# Fitting a minibinder to a cupin surface

A protein surface that mixes charged side chains, exposed backbone and small nonpolar patches poses a chemical problem: a binder must displace water from it while compensating for the hydrogen bonds that water supplied. Here the surface belongs to an (S)-ureidoglycine aminohydrolase cupin domain-containing protein from Betaproteobacteria, and its partner is a 94-residue helical minibinder.

Target sequence: MTAPRLIDFKTEPAPSHDRPRPDRLVSGNPDRTTWTHYSAQHGDFDCGIWACEPGAWRIAFPAGKEEFFHIISGRIRISDDSGQASEFGPGDACVIPGGFTGVFQVLDPVRKYFVVIDRDAARQA

Starting binder: AEFDLSGFSKEDAKKVLDFIERIEKALKTRDKKLLDELRKEAESYKGSPIFQILRYSRNMAYRRLNDEDMGQAPYDPLSRDIVKYKKELEERAK

Structure prediction before any mutation:
């Protein structure tokens, strides 16, 4: 077993692309790009950089999933089911906790650092 | 995640390819019970060179189905990792 090594973000990994599911889409049809810099071998921890075109879609986090992010550029708005909303621009940080439901809206093309944990990765159904 | 495939035998590569194919079937049919069975199968390989890649693949598939149930567009590197490893595994399985 080799000793763990630091993972810095200086070398860009190959990006992946997706779009919101059509049944969750609120506006636009944004292309979302993910640069995954690290994924733990257990499958329960990922981090990297994410970018997204303007648009909006519904989000619902499973109870065991949480995300920290820090906005590099652009602007987003996240609202919950009560209608309360917060905007985040460059330098702002946020945690989306497990069980959160609401709408994620990209107002200006956004880039963010993200860290996701998923406590349920090894769980049986 | 990164896995060292250089020590895989031809039989190891074939086992991992078969397992990944069943993971892909579980994803296509949204079959979490098949993923539970595959979790148990992966655990039977503790100590084997293939254990960690089997466990990772199954756990990432489970995360993907759970995210899809909640309406998340899946963010997960499994598709990229699957493509990356399948080519090398296929060469080793020849």
């Amino acid at each position: 077993m080799t000793a763990p090594r630091l993972i810095d973000f200086k070398t860009e990994p190959a990006p992946s692309h997706d779009r919101p599911r059509p049944d969750r889409l609120v506006s636009g049809n944004p292309d979302r790009t993910t640069w995954t810099h690290y994924s733990a071998q257990h499958g329960d921890f990922d981090c990297g950089i994410w970018a997204c075109e303007p648009g909006a879609w519904r989000i619902a986090f499973p109870a065991g999933k949480e995300e920290f992010f820090h906005i590099i550029s652009g602007r987003i708005r996240i609202s919950d089911d009560s209608g309360q909303a917060s905007e985040f621009g460059p330098g702002d940080a946020c945690v989306i906790p497990g069980g959160f439901t609401g709408v994620f809206q990209v107002l200006d093309p956004v880039r963010k650092y993200f860290v996701v944990i998923d406590r349920d990765a090894a769980r049986q159904a | 995640a990164e896995f060292d495939l250089s020590g895989f035998s031809k039989e190891d590569a074939k086992k991992v390819l078969d397992f990944i194919e069943r993971i892909e079937k579980a994803l296509k049919t949204r079959d979490k019970k098949l993923l539970d069975e595959l979790r148990k199968e992966a655990e039977s390989y503790k100590g084997s060179p293939i254990f960690q890649i089997l466990r990772y693949s199954r756990n990432m598939a489970y995360r993907r189905l759970n995210d899809e149930d909640m309406g998340q567009a899946p963010y997960d590197p499994l598709s990229r990792d699957i493509v990356k490893y399948k080519k090398e595994l296929e060469e080793r399985a020849k």

All structures and binding outcomes here are predicted, and none is measured. Each mutant is built on and compared with the current lead, initially the starting binder. Residues are the binder's unless assigned to the target.

## The target's Gln41 loop and neighbouring strands

Mutant 1 combines Gln52Glu and Tyr56Phe in helix 3. Gln52 grazes target Gln41, while Tyr56 rests against target Gln41 and Gly43. The pair is predicted to leave the binder far less able to bind. No reliable complex emerges, so either the added charge or the missing hydroxyl could be responsible.

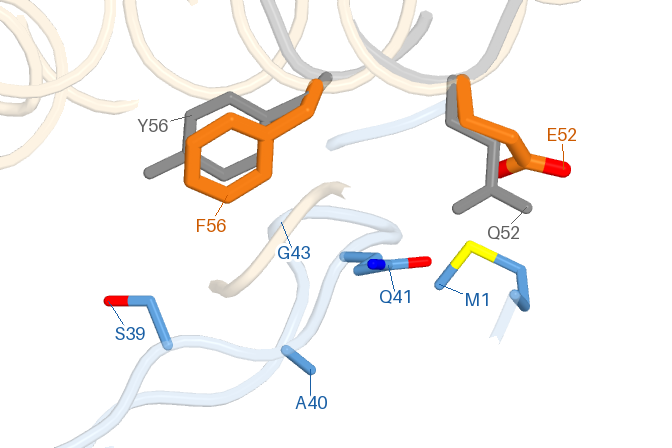
Tyr56Phe and Gln52Glu near target Ser39, Gln41 and Gly43, with old side chains gray, new ones orange and target residues blue. Throughout, dashed lines are the polar contacts of just the one model drawn; a bond that most other predictions lack is treated as absent in the text.

Mutant 2 pairs Gln52Lys with Pro77Val. Gln52 lies at the edge of target Gln41, and Pro77, in helix 4, only skims target Thr36, Ser39 and Asp46. Adding these mutations is expected to make binding much tighter, and this becomes the current lead. The binder shifts, seating Val77 against target Thr36, while Lys52 remains marginal. Valine may suit threonine's methyl group and regularize the helix, although its effect cannot be separated from the lysine's.

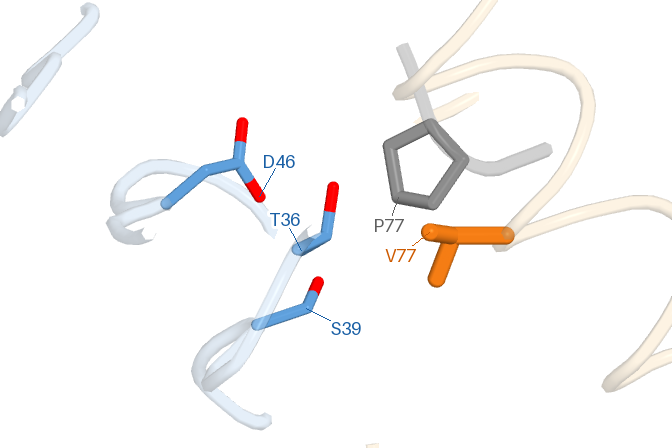
Pro77Val beside target Thr36, Ser39 and Asp46.

Mutant 3 carries Asp76Ser and Arg80Phe in helix 4. Asp76 hydrogen-bonds to target Ser16, and Arg80 to the backbone of target Ala14 and Pro15. The pair makes predicted binding much weaker. In a shifted complex, Ser76 scarcely reaches the target and Phe80 has no lasting contact. Serine is probably too short, and phenylalanine cannot replace arginine's hydrogen-bond donors.

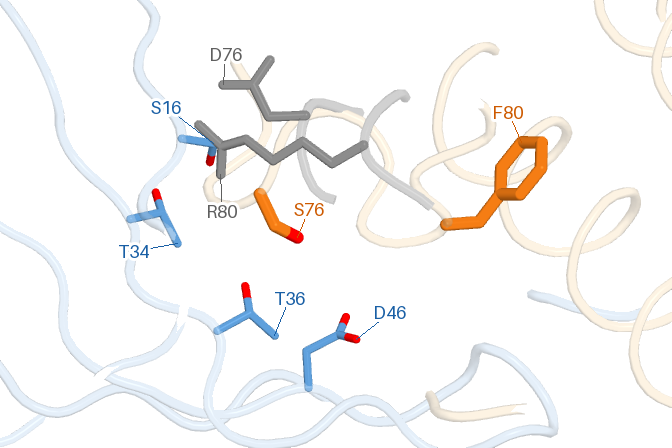
Asp76Ser and Arg80Phe near target Ser16, Thr34, Thr36 and Asp46, with the old binder laid onto the new pose.

Mutant 4 introduces Met60Thr and Asp69Tyr. Met60, in helix 3, covers target Gly43. The loop residue Asp69 forms a salt bridge with target Arg24, touches target Ile59 and hydrogen-bonds to the backbone of target Ala60. Carrying both mutations, the binder is predicted to bind far worse than the current lead. It moves, leaving Thr60 hardly touching and Tyr69 disengaged. Losing methionine's reach and aspartate's charge plausibly explains the result.

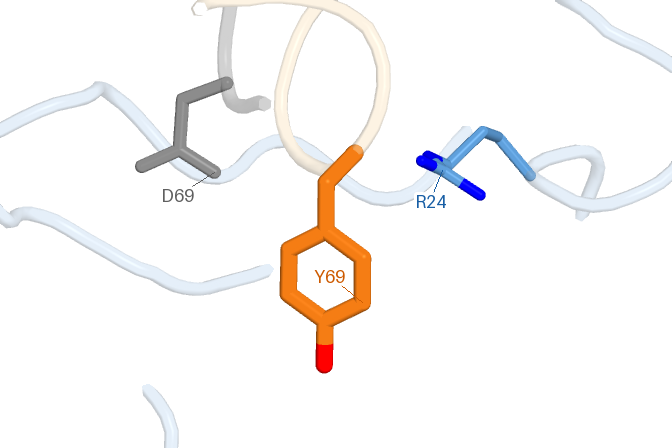
Asp69Tyr and target Arg24, with the old binder laid onto the new pose.

## The target's tail and the binder's loops

Mutant 5 combines Ala1Asn and Asp36Glu. Ala1 lies against target Gln41. Asp36, in helix 2, contacts target Gln124 and Ala125, hydrogen-bonding to the latter's backbone. In the prediction, this variant leaves the binder less able to bind. Asn1 adds a hydrogen bond to the backbone of target Ser39, while Glu36 keeps target Ala125 but loses target Gln124. These small exchanges do not clearly explain the decline.

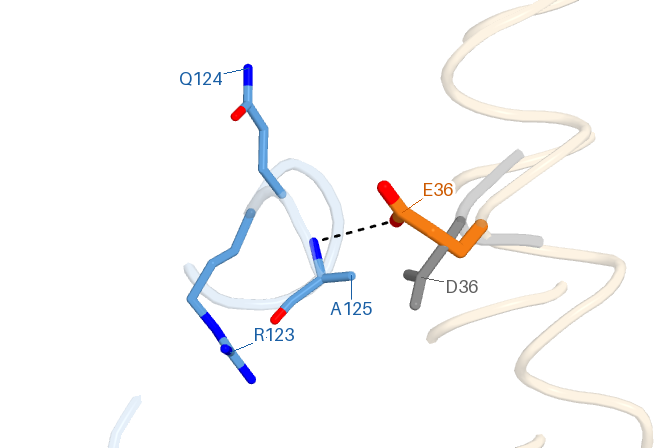
Asp36Glu beside target Arg123, Gln124 and Ala125.

Mutant 6 contains Asp36Lys and Asp67Leu. Asp36 holds the target's tail, while the loop residue Asp67 touches target Pro62 and pairs with target Lys65, close to the like charge of target Asp118. Adding the two mutations should, by prediction, make binding much weaker. The binder cannot be placed with confidence. Removing both carboxylates may cost more than any relief of repulsion returns.

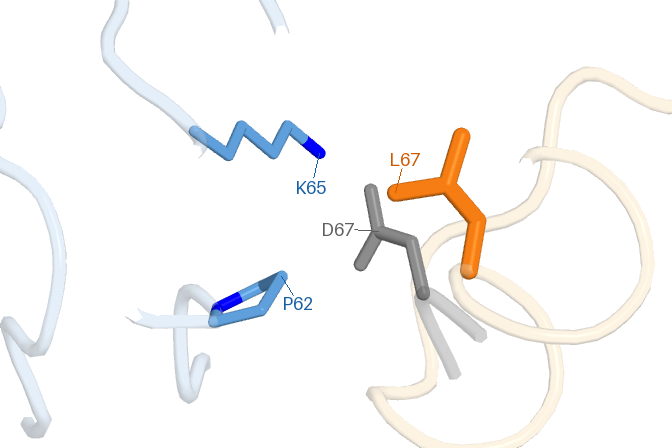
Asp67Leu near target Pro62 and Lys65, with the mutant laid onto the earlier design's pose.

Mutant 7 joins Tyr56Gln to Met70Gln. Tyr56 covers target Gln41 and Gly43, whereas Met70, in helix 4, merely brushes target Lys65. The pair makes computed binding far weaker, with no dependable binding geometry. Glycine leaves backbone exposed for a flat ring to cover, so losing the tyrosine is a plausible, though unisolated, cause.

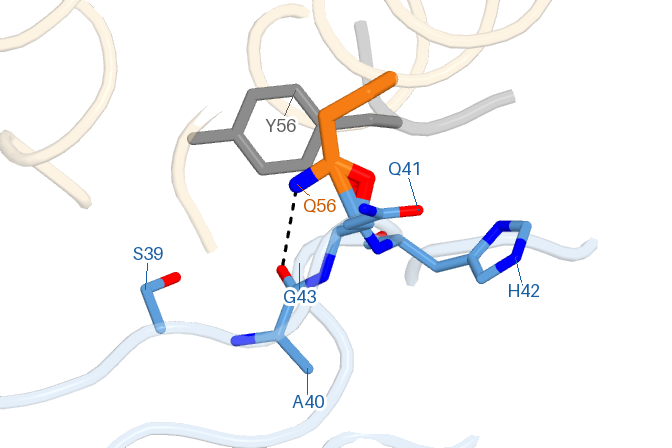
Tyr56Gln beside the target segment from Ser39 to Gly43.

Mutant 8 carries Ala1Lys and Lys52Ser. Both original residues meet target Gln41, Ala1 closely and Lys52 faintly. With these mutations, the binder is expected to bind far worse than the current lead. The replacements make the same contacts, which leaves the loss unexplained.

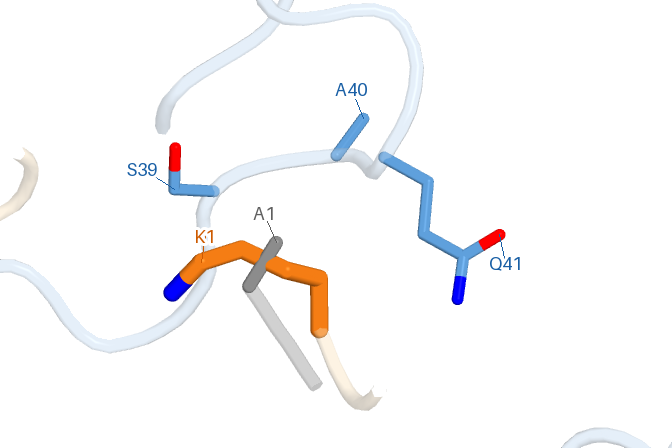
Ala1Lys beside target Ser39, Ala40 and Gln41.

## The binder's helices and their surroundings

Mutant 9 introduces Leu5Met in the N-terminal loop and Glu43Lys in helix 2. Neither original residue has a persistent target contact. This variant is predicted to leave the binder better able to bind, and it becomes the current lead. The new side chains also stay off the target, but Tyr56, Tyr62 and Arg80 gain packing against target Ala40, Arg123 and Ala14, respectively. The benefit is presumably indirect, perhaps through internal packing or overall charge.

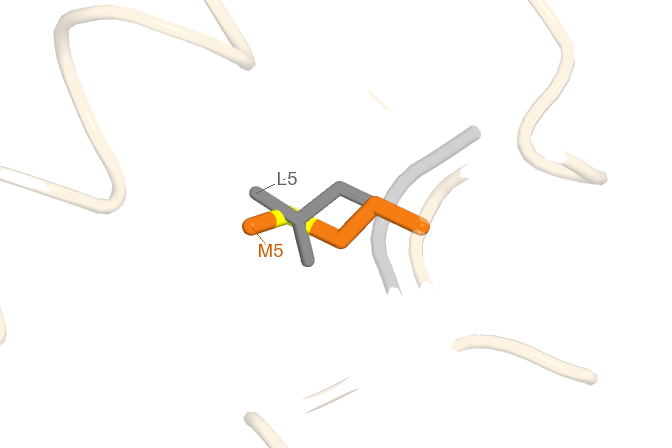
Leu5Met, with no target residue close enough to be drawn.

Mutant 10 pairs Ala1Asn with Arg58Tyr. Ala1 touches target Gln41, and Arg58, in helix 3, hydrogen-bonds to the backbone of target Ala121 and Arg123. Adding this pair is expected to make binding much weaker. Asn1 now meets target Tyr38, Tyr58 only grazes target Gln124, and Lys32 and Asp36 lose contacts with the target's tail. Arginine may hold that tail through its backbone carbonyls in a way tyrosine cannot.

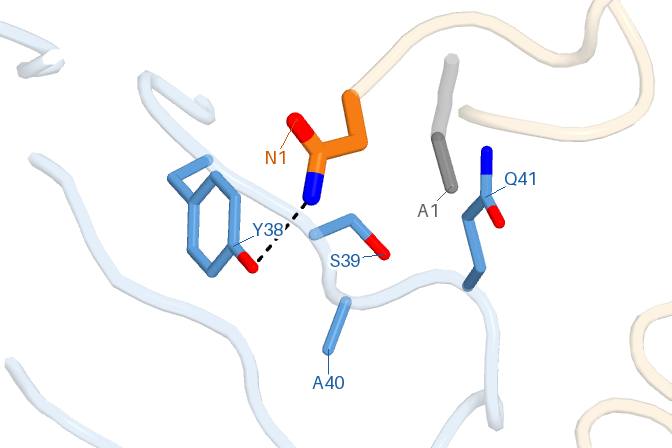
Ala1Asn beside target Tyr38, Ser39, Ala40 and Gln41.

Mutant 11 combines Tyr62Met and Glu68Tyr. Tyr62, in helix 3, rests on target Ala121 and Arg123, while the loop residue Glu68 forms salt bridges with target Arg21 and Arg24. The mutations make modelled binding far weaker. The binder shifts and Met62 hardly reaches target Ala121. Tyr68 packs against target Arg21 and retains a backbone hydrogen bond to it, but this probably cannot repay the lost charge pairs and the lost ring at position 62.

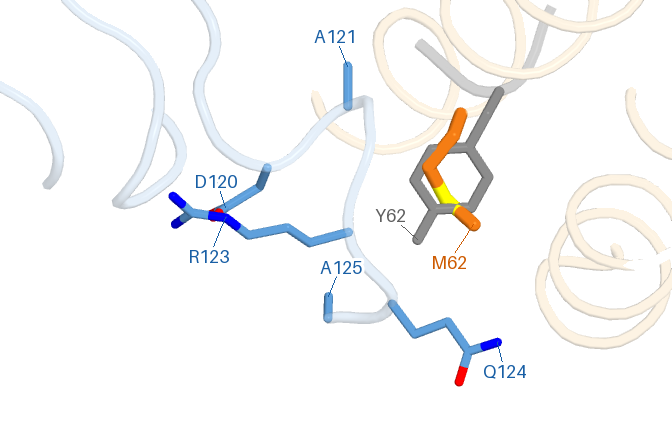
Tyr62Met near target Ala121, Arg123, Gln124 and Ala125.

Mutant 12 contains Arg64Ala in helix 3 and Pro74Ile in helix 4. Arg64 has no stable target contact, and Pro74 just skims target Asp46. Carrying both mutations, the binder is predicted to bind better than the current lead, which it replaces. Neither position engages more closely. Elsewhere, Arg63 gains packing with target Asp44, Glu68 with target Arg21, and Asp69 pairs with target Arg32, while Lys32 and Asp36 release target Ala125. Alanine favors helices and proline usually disturbs them, so altered helix geometry may position the neighbours better.

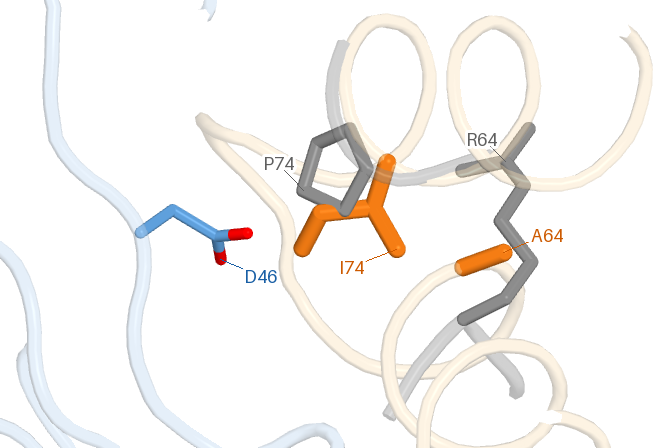
Pro74Ile and Arg64Ala with target Asp46.

## The interface rim and the target's sheet

Mutant 13 introduces Glu2Asn and Tyr45Leu. Glu2 hydrogen-bonds through its backbone to target Gln41, while Tyr45, in helix 2, has no regular target partner. The variant is predicted to leave the binder about as able to bind, and it is not kept. Asn2 preserves the bond, presumably because it needs no particular side chain, although Arg80 loses its bond to target Ala14.

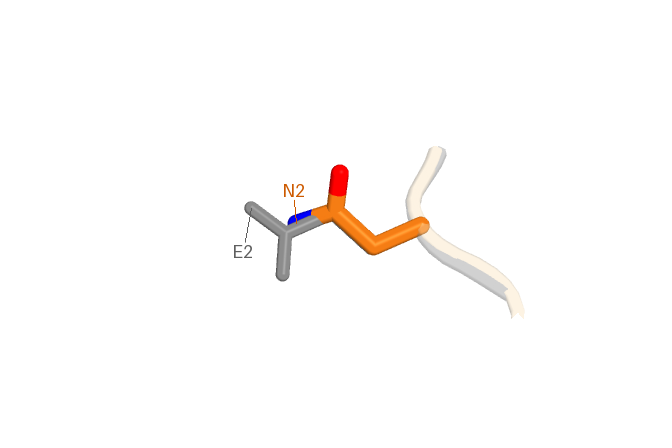
Glu2Asn, with no target residue near enough to be drawn.

Mutant 14 pairs Ala1Asn with Met70Tyr. Ala1 touches target Gln41, and Met70 now lies against target Phe114. Adding both should make predicted binding little different, so the current lead stands. Asn1 bonds to the backbone of target Ser39. Tyr70 nestles among target Thr34, Trp50, Phe114 and Val116 and hydrogen-bonds to target Glu67 and Lys112. However, Asp69 loses its bond to target Trp57 and Arg80 releases target Ala14, so gains and losses may cancel.

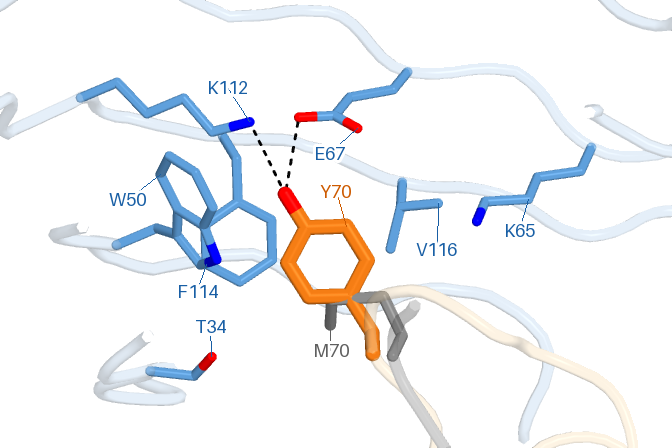
Met70Tyr among target Thr34, Trp50, Glu67, Lys112, Phe114 and Val116.

Mutant 15 carries Asp69Ser and Arg80Pro. Asp69 pairs with target Arg32 and hydrogen-bonds to target Trp57, while Arg80 holds the backbone of target Ala14 and Pro15. The mutations make predicted binding much weaker. The binder shifts, and both replacements make only glancing contacts. As in mutants 3 and 4, lost polar interactions are the likely cause, and proline may also distort helix 4.

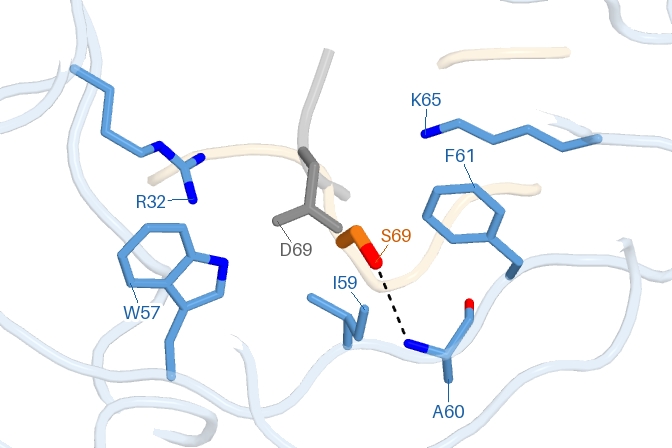
Asp69Ser near target Arg32, Trp57, Ile59, Ala60 and Phe61.

Mutant 16 combines Tyr85Phe and Glu90Arg at helix 4 positions with no sustained target contact. Carrying them, the binder is expected to bind much like the current lead, which is retained. Asp4 gains a bond to the backbone of target Met1, and Arg80 loses one to target Ala14. Both new side chains remain outside the interface, which probably explains the tolerance.

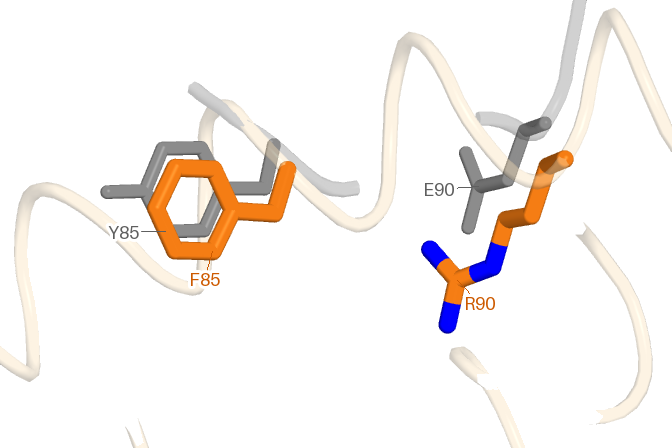
Tyr85Phe and Glu90Arg, with no target residue close enough to be drawn.

## The interface as a whole

The best design is mutant 12, predicted to bind far better than the starting binder. It carries Gln52Lys, Pro77Val, Leu5Met, Glu43Lys, Arg64Ala and Pro74Ile.

Final binder: AEFDMSGFSKEDAKKVLDFIERIEKALKTRDKKLLDELRKEAKSYKGSPIFKILRYSRNMAYRALNDEDMGQAIYDVLSRDIVKYKKELEERAK

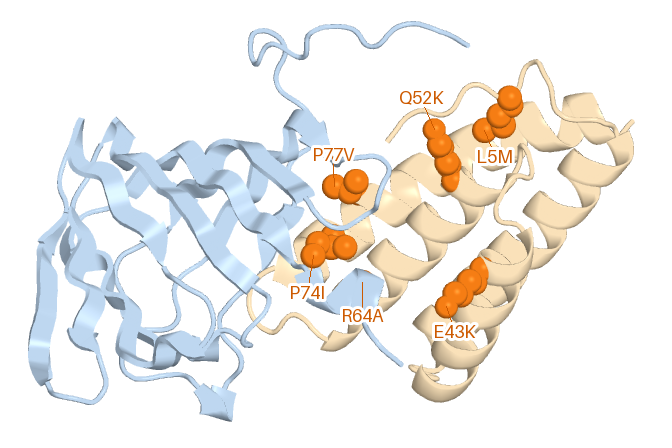
The whole final complex, with the target pale blue, the binder pale orange and side chains that differ from the start as orange spheres.

Because every mutant changes two residues, preferences at single positions remain inferences. Against the target loop from Gln41 to Gly43, the predictions favor the broad side chains of Tyr56 and Met60, supported by hydrogen bonds from the unvaried Arg55, Asn59 and Arg63. At the target's tail they favor a long hydrogen-bond donor, Arg58, and a ring, Tyr62. The acidic run Asp67, Glu68 and Asp69 complements target Lys65, Arg21, Arg24 and Arg32. Along helix 4, Asp76 supplies an acceptor for target Ser16, Val77 a compact nonpolar partner for target Thr36, and Arg80 donors for exposed target backbone.

The predictions also favor keeping Lys52 and the peripheral Met5, Lys43 and Ala64, and replacing the prolines at 74 and 77. They tolerate the changes tried at 2, 45, 85 and 90. They disfavor neutralizing the acidic run, replacing Tyr56 or Tyr62, and exchanging the backbone-binding arginines for aromatic residues or, at position 80, proline.